# Nanobody mutations against a Sulfolobaceae clan AA aspartic protease

The target was a clan AA aspartic protease from Sulfolobaceae, possibly a single domain of it.

Target sequence: MNLDLEVEGVTVKFKIDSGFDGECLVSYDIFRSLPGEELEGPPVRLSDGNMYATMMKMVKIKFLGKEIYAICIANSFINKNLIGEKLLERLQIILDYKNLQVKDP

Starting nanobody, numbered sequentially: QVQLVESGGGSVQAGGSLRLSCAASGSVSSIRWIGWFRQAPGKEREGVAALEVAYDKAYYANSVKGRFTVSLDNAKNTVYLQMNSLKPEDTALYYCAADTIDLSGGGSLVVFDYWGQGTQVTVSA

Structure prediction before any mutation:
Amino acid sequence: MNLDLEVEGVTVKFKIDSGFDGECLVSYDIFRSLPGEELEGPPVRLSDGNMYATMMKMVKIKFLGKEIYAICIANSFINKNLIGEKLLERLQIILDYKNLQVKDP
Amino acid sequence: QVQLVESGGGSVQAGGSLRLSCAASGSVSSIRWIGWFRQAPGKEREGVAALEVAYDKAYYANSVKGRFTVSLDNAKNTVYLQMNSLKPEDTALYYCAADTIDLSGGGSLVVFDYWGQGTQVTVSA
């Protein structure tokens, strides 16, 4: 399943991967194009079982008119856009909370 | 529920130092990450440092690495940002923000939901 999210004003098509333990992985090419400063990131385990060193950016993500700040990571040898199912759950919780404030008549 | 209050901002000449504080209250044991963000005039807010609280492990943007240090005082529930060798381009409104376990159910998601009010840092040439 794919999902488009706006990351720092850039629309990114993510594949949802239940085996991915991180919340937001972007391809290195997209990562380099994103605004914001690069930080050394924590290592991540991908679904192949291997640990990868990462770079990270603390980025603004927009979805359905709502904004959050989150960590997205990258590795120079990984050309994938992956989102973990837990980030989707977090976005849904945030969206439901904000919708309840609007829709609670 | 976590509340964050920044302090320690001010004006300093280039080459000087400031220490910012991020005092946390409320459900402080739920905090997983603290992020330091800054917003310069006319620019978007950007992250410059982060602390993974459980491991006391700090991460830095390249532009501040070696000049800025994040530390944690568990007794005071306070995270510090020590800023040395300050430059005019460090001038910004600085925010701390927290990621907590209470929204993720124990997952690895890092989302900064709780924010302080910001403290101004001005570095003159």

All structures and binding outcomes described here were computed predictions, not measurements.

## 1. G105→Y and L109→A

In the binder's CDR3, G105 had no steady contact, while L109 lay against target E23 and L87. With both mutated, the variant came out ahead in the prediction and became the baseline. Y105 grazed target K86. A109 kept L87 and met target G22, forming a backbone hydrogen bond with it, and binder S108 gained a hydrogen bond to target E23. The smaller alanine may have let the loops approach more closely, although neither mutation was tested alone.

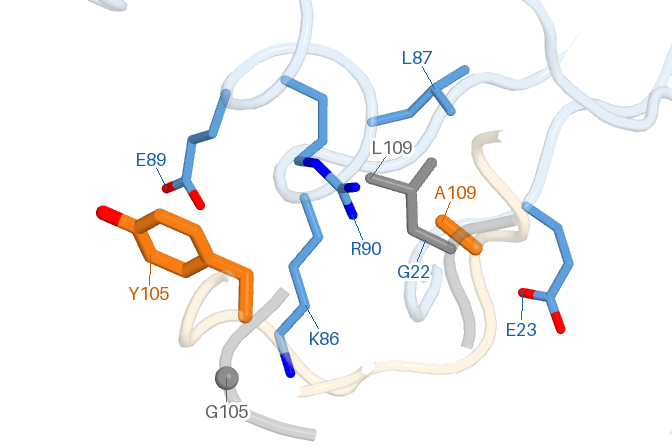
L109→A and G105→Y near target G22, E23, K86 and L87, with old side chains gray, new ones orange and target residues blue. In every panel, a dashed line is a polar contact in that particular model; only those that persist from model to model count as bonds in the text.

## 2. Y59→N and Y105→K

Binder Y59, in CDR2, covered target E40, G41, P42 and M56, and Y105 brushed target K86. Predicted binding was much weaker after the double mutation. N59 reached only target L39 and E40, while K105 barely met the acidic E85 and E89. A new salt bridge between binder D102 and target R90 did not compensate, and the loss could not be assigned to either position.

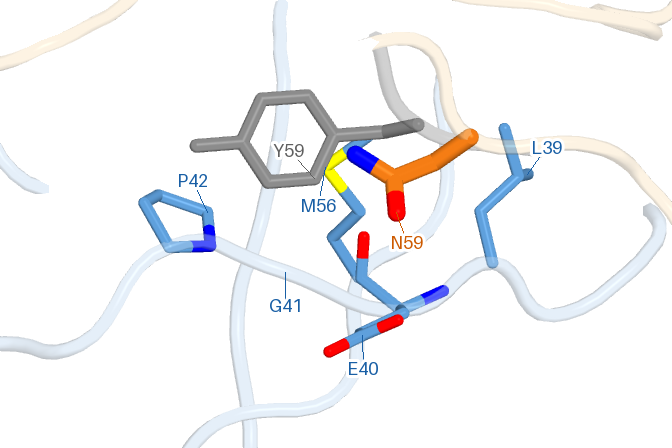
Y59→N beside target L39, E40, G41, P42 and M56.

## 3. S108→I and V111→F

In CDR3, S108 hydrogen-bonded to target D21 and E23, and V111 rested on target I68 and R90. This pair of mutations was computed to be unfavorable. I108, lacking a hydroxyl, merely leaned on D21. F111 extended its reach to target A70, L87, L91 and I94. Lost hydrogen bonds or added bulk could each have outweighed that broader hydrophobic contact.

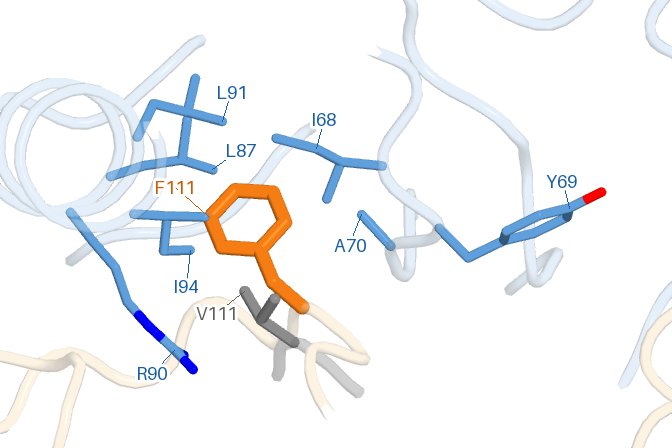
V111→F among target I68, A70, L87, R90, L91 and I94.

## 4. Y59→Q and V111→A

Binder Y59 spanned target E40 to P42 and M56, while V111 touched target I68 and R90. The variant came out far behind in the prediction. Q59 hydrogen-bonded to the E40 backbone but left the other residues, and A111 retained only R90. The binder's S108 and A109 also lost interactions with target E23 and G22, respectively. Either mutation could have been responsible.

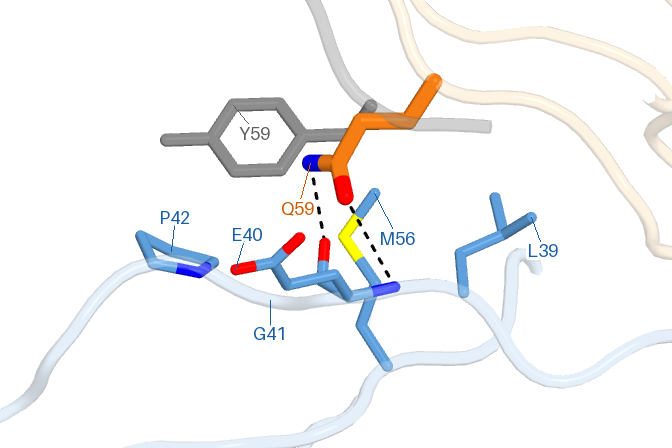
Y59→Q with target L39, E40, G41, P42 and M56.

## 5. A50→G

The methyl group of binder A50, in CDR2, sat against M58 on a target strand. Removing it was expected to reduce affinity sharply, and no reliable binding pose emerged. Glycine may have left a gap beside the methionine or loosened the binder's own backbone.

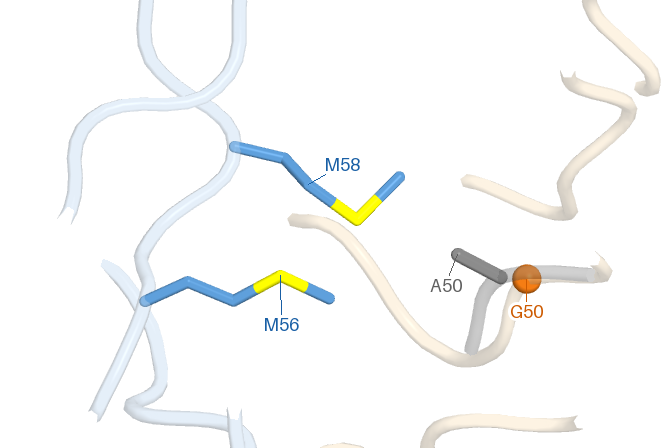
A50→G near target M56 and M58, with the variant laid onto the baseline pose.

## 6. S104→T

Binder S104, in CDR3, had no lasting contact with the target. Threonine left predicted binding essentially unchanged and was not retained. It too stayed clear of the target, so its extra methyl group probably had nothing to engage.

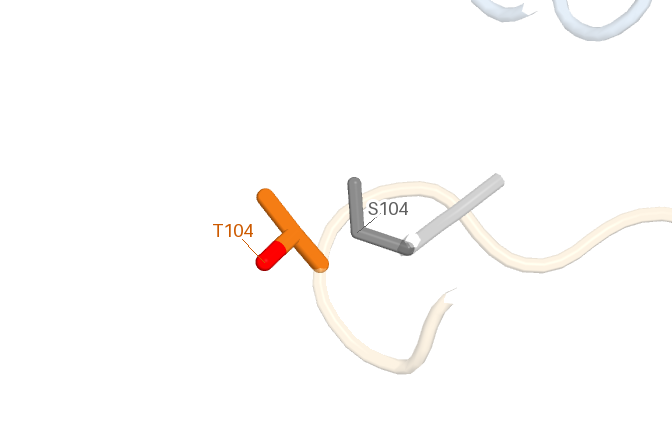
S104→T, with the old binder laid onto the new pose and no target residue close enough to draw.

## 7. F112→S

In CDR3, F112 nestled against the target strand residues M58, Y69 and I71 and shared a backbone hydrogen bond with Y69. Serine was computed to be highly unfavorable, and the complex could not be modelled with confidence. A small polar side chain presumably could not replace the ring on this hydrophobic surface.

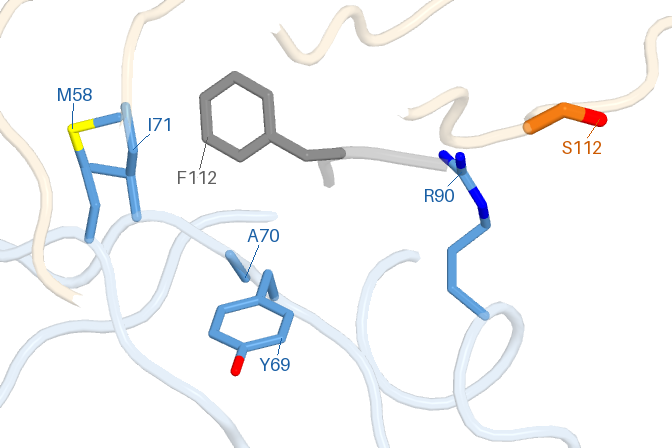
F112→S near target M58, Y69, A70 and I71, with the variant laid onto the baseline pose.

## 8. D99→L

Binder D99, in CDR3, made no steady target contact in the baseline. With leucine there, the variant came out behind in the prediction. L99 reached target Y69, A70 and I71, but the pose shifted. Binder R32 and I101 found new partners, while the salt bridge from binder E44 to target K60 disappeared, as did the S108 and A109 interactions with target E23 and G22. The rearrangement apparently cost more than the new contacts supplied.

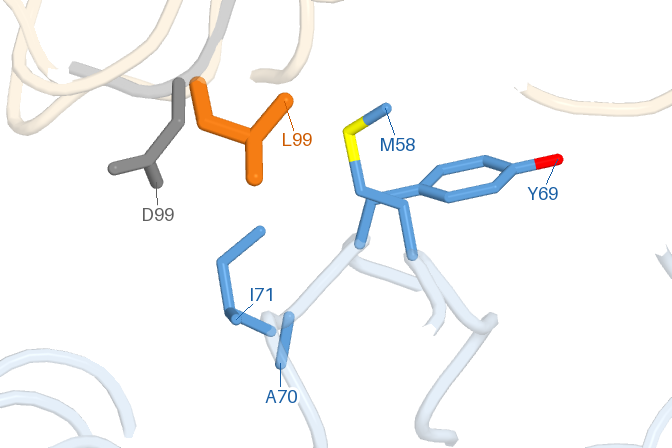
D99→L near target M58, Y69, A70 and I71, with the old binder laid onto the new pose.

## 9. G107→V

Binder G107, in CDR3, only skimmed target D21. Valine was computed to be about neutral, and the baseline was kept. V107 lightly touched target D21 and K86, suggesting that there was room for a side chain but little hydrophobic surface to bury.

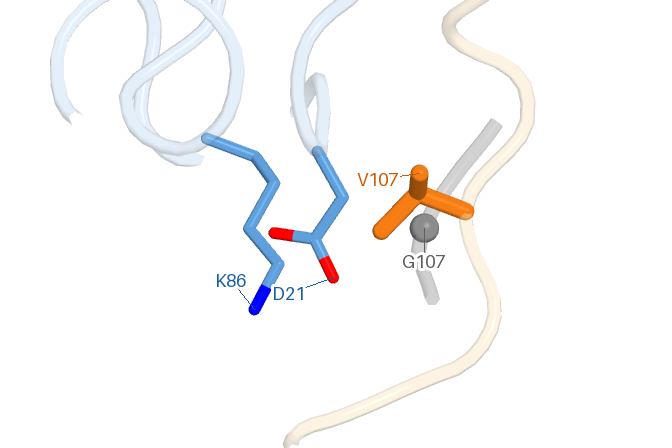
G107→V beside target D21 and K86.

## 10. V111→K

Binder V111 lay between target I68 and R90. Predicted binding was far weaker with lysine, and no dependable pose was found. A long, positive side chain was probably ill suited to a largely hydrophobic site bordered by arginine.

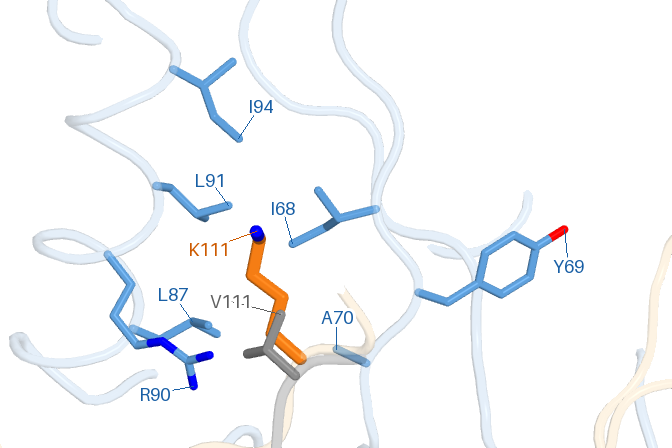
V111→K with target I68, Y69, A70, L87, R90, L91 and I94.

## 11. Y59→T

The ring of binder Y59 lay across target E40, G41, P42 and M56. Threonine was expected to enhance affinity, and this variant became the baseline. T59 fitted against target L39 and E40 and hydrogen-bonded to the E40 backbone, while binder K57 gained a salt bridge to E40.

The ring was therefore dispensable. Glutamine had made a similar hydrogen bond in variant 4, and asparagine had touched the same residues in variant 2, but both came with second mutations. Threonine's compact, branched shape may have suited this loop, or those second mutations may have masked a benefit.

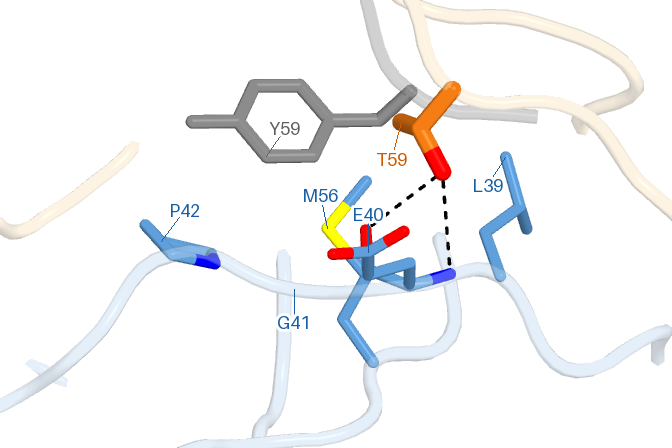
Y59→T next to target L39, E40, G41, P42 and M56.

## 12. S108→N and F112→Y

Binder S108 hydrogen-bonded to target D21 and E23, while F112 contacted target M58 and Y69 through I71. Although chemically conservative, the two mutations put the variant far behind in the prediction, with no convincing pose. The tyrosine hydroxyl may have been poorly accommodated on the hydrophobic strands, or asparagine may have disturbed the loop.

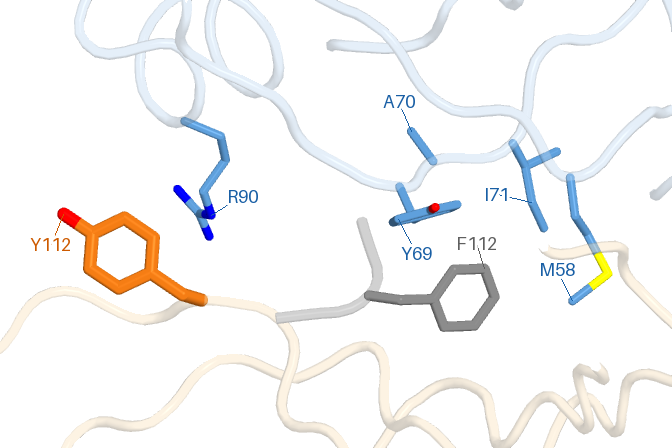
F112→Y near target M58, Y69, A70 and I71, with the variant laid onto the baseline pose.

## 13. V111→G

In the current baseline, binder V111 pressed on target I68, K86, L87 and R90. Predicted binding was stronger with glycine, which was carried forward. G111 only grazed target E23, I68 and Y69, and binder V110 lost its backbone hydrogen bond to target I71. However, binder R32 moved away from the like-charged target K86 and formed a salt bridge with E23, while binder D102 paired with K86. Glycine's flexibility may have let CDR3 settle into a better overall charge arrangement, even though binder D99 now lay near the acidic E23.

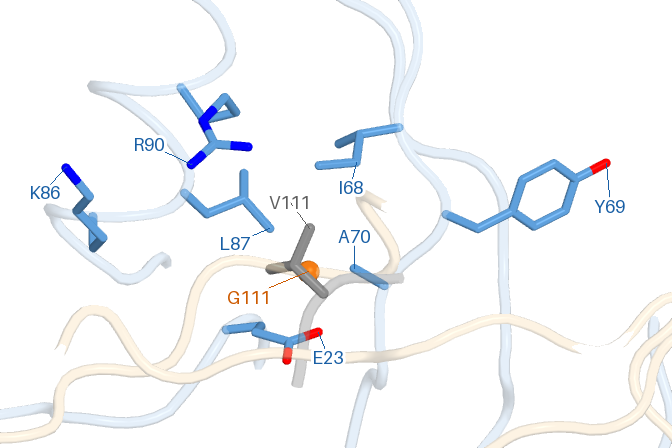
V111→G with target E23, I68, Y69, K86, L87 and R90.

## 14. A109→F and F112→H

Binder A109 hugged target G22 and E23 and made a backbone hydrogen bond with D21. F112 still lay on target M58 and Y69 through I71. The combination was expected to reduce affinity greatly, and its pose remained unresolved. Phenylalanine may have crowded the target loop, and the more polar histidine may have served the strands poorly, but the effects were not separated.

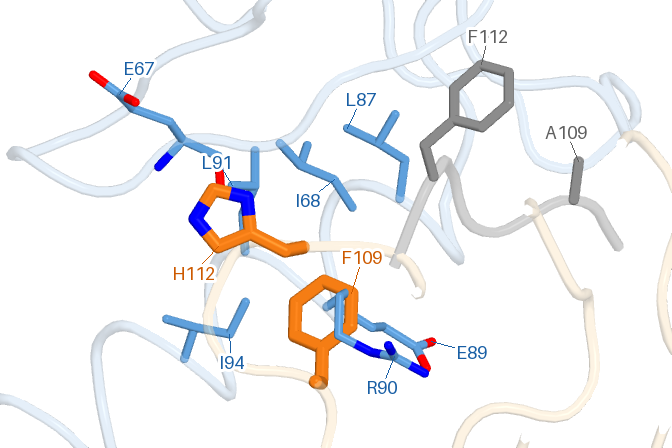
A109→F and F112→H with target I68, L87, R90 and L91, the variant laid onto the baseline pose.

## 15. G111→W

Binder G111 made only glancing contact with target E23, I68 and Y69. Tryptophan was computed to be strongly unfavorable. Its ring lay against target I68, A70, L87, R90 and L91, but the salt bridges from binder R32 to target E23 and from binder D102 to target K86 were lost. Filling this site seemed to disrupt the arrangement that glycine allowed.

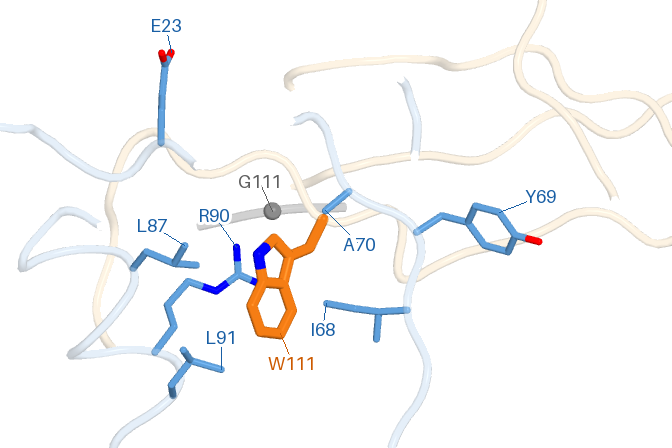
G111→W among target I68, A70, L87, R90 and L91.

## 16. G111→A

This mutation added just a methyl group to binder G111, which lightly touched target E23, I68 and Y69. Predicted binding was much weaker. A111 contacted target R90 and hydrogen-bonded to it through its backbone, and binder D99 formed a salt bridge with R90. However, binder R32 traded its E23 salt bridge for a position near the like-charged R90, and binder D102 no longer rested on target K86. Since alanine and tryptophan both fell far behind, the advantage plausibly lay in a backbone conformation accessible to glycine.

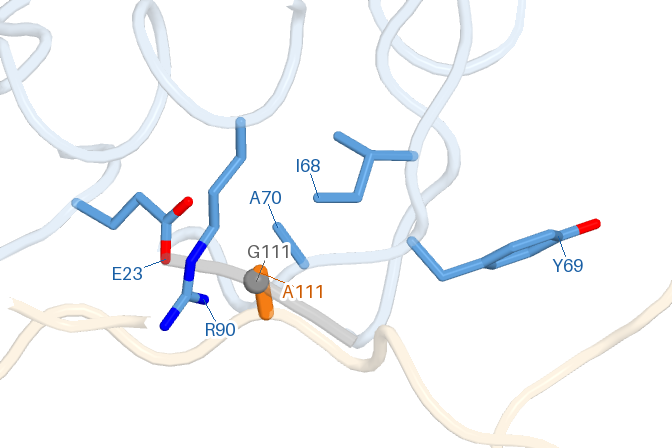
G111→A near target E23, I68, Y69, A70 and R90.

## The final design and the target's preferences

Variant 13 was the best overall. It carried Y59→T, G105→Y, L109→A and V111→G, and came out far ahead of the starting nanobody in the prediction, with a confidently modelled interface.

Final sequence: QVQLVESGGGSVQAGGSLRLSCAASGSVSSIRWIGWFRQAPGKEREGVAALEVAYDKATYANSVKGRFTVSLDNAKNTVYLQMNSLKPEDTALYYCAADTIDLSYGGSAVGFDYWGQGTQVTVSA

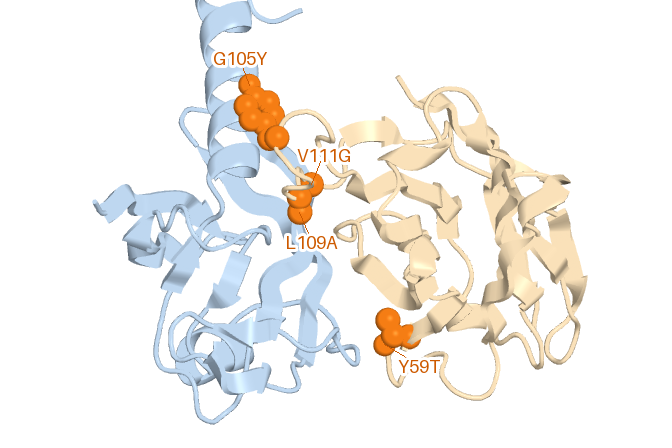
The final complex, with the target pale blue, the binder pale orange and side chains differing from the start as orange spheres.

The predictions favored hydrophobic cover for target M58, Y69 and I71, supplied by binder F112 and A50 alongside the unmutated W33, F37 and W115. At the target's L39 and E40, they favored threonine at binder position 59. Beside target D21 to E23, the best design had a compact alanine at 109, and glycine was preferred at 111. Salt bridges surrounded this core, joining binder R32, E44, D102 and D113 to target E23, K60, K86 and R90, respectively.

The predictions argued against removing the methyl group at binder position 50, making 112 polar, placing leucine at 99, or putting bulk or positive charge at 111. The mutations at 104 and 107 made little difference. Overall, an intact hydrophobic core and well-paired charges were favored over simply touching more of the target.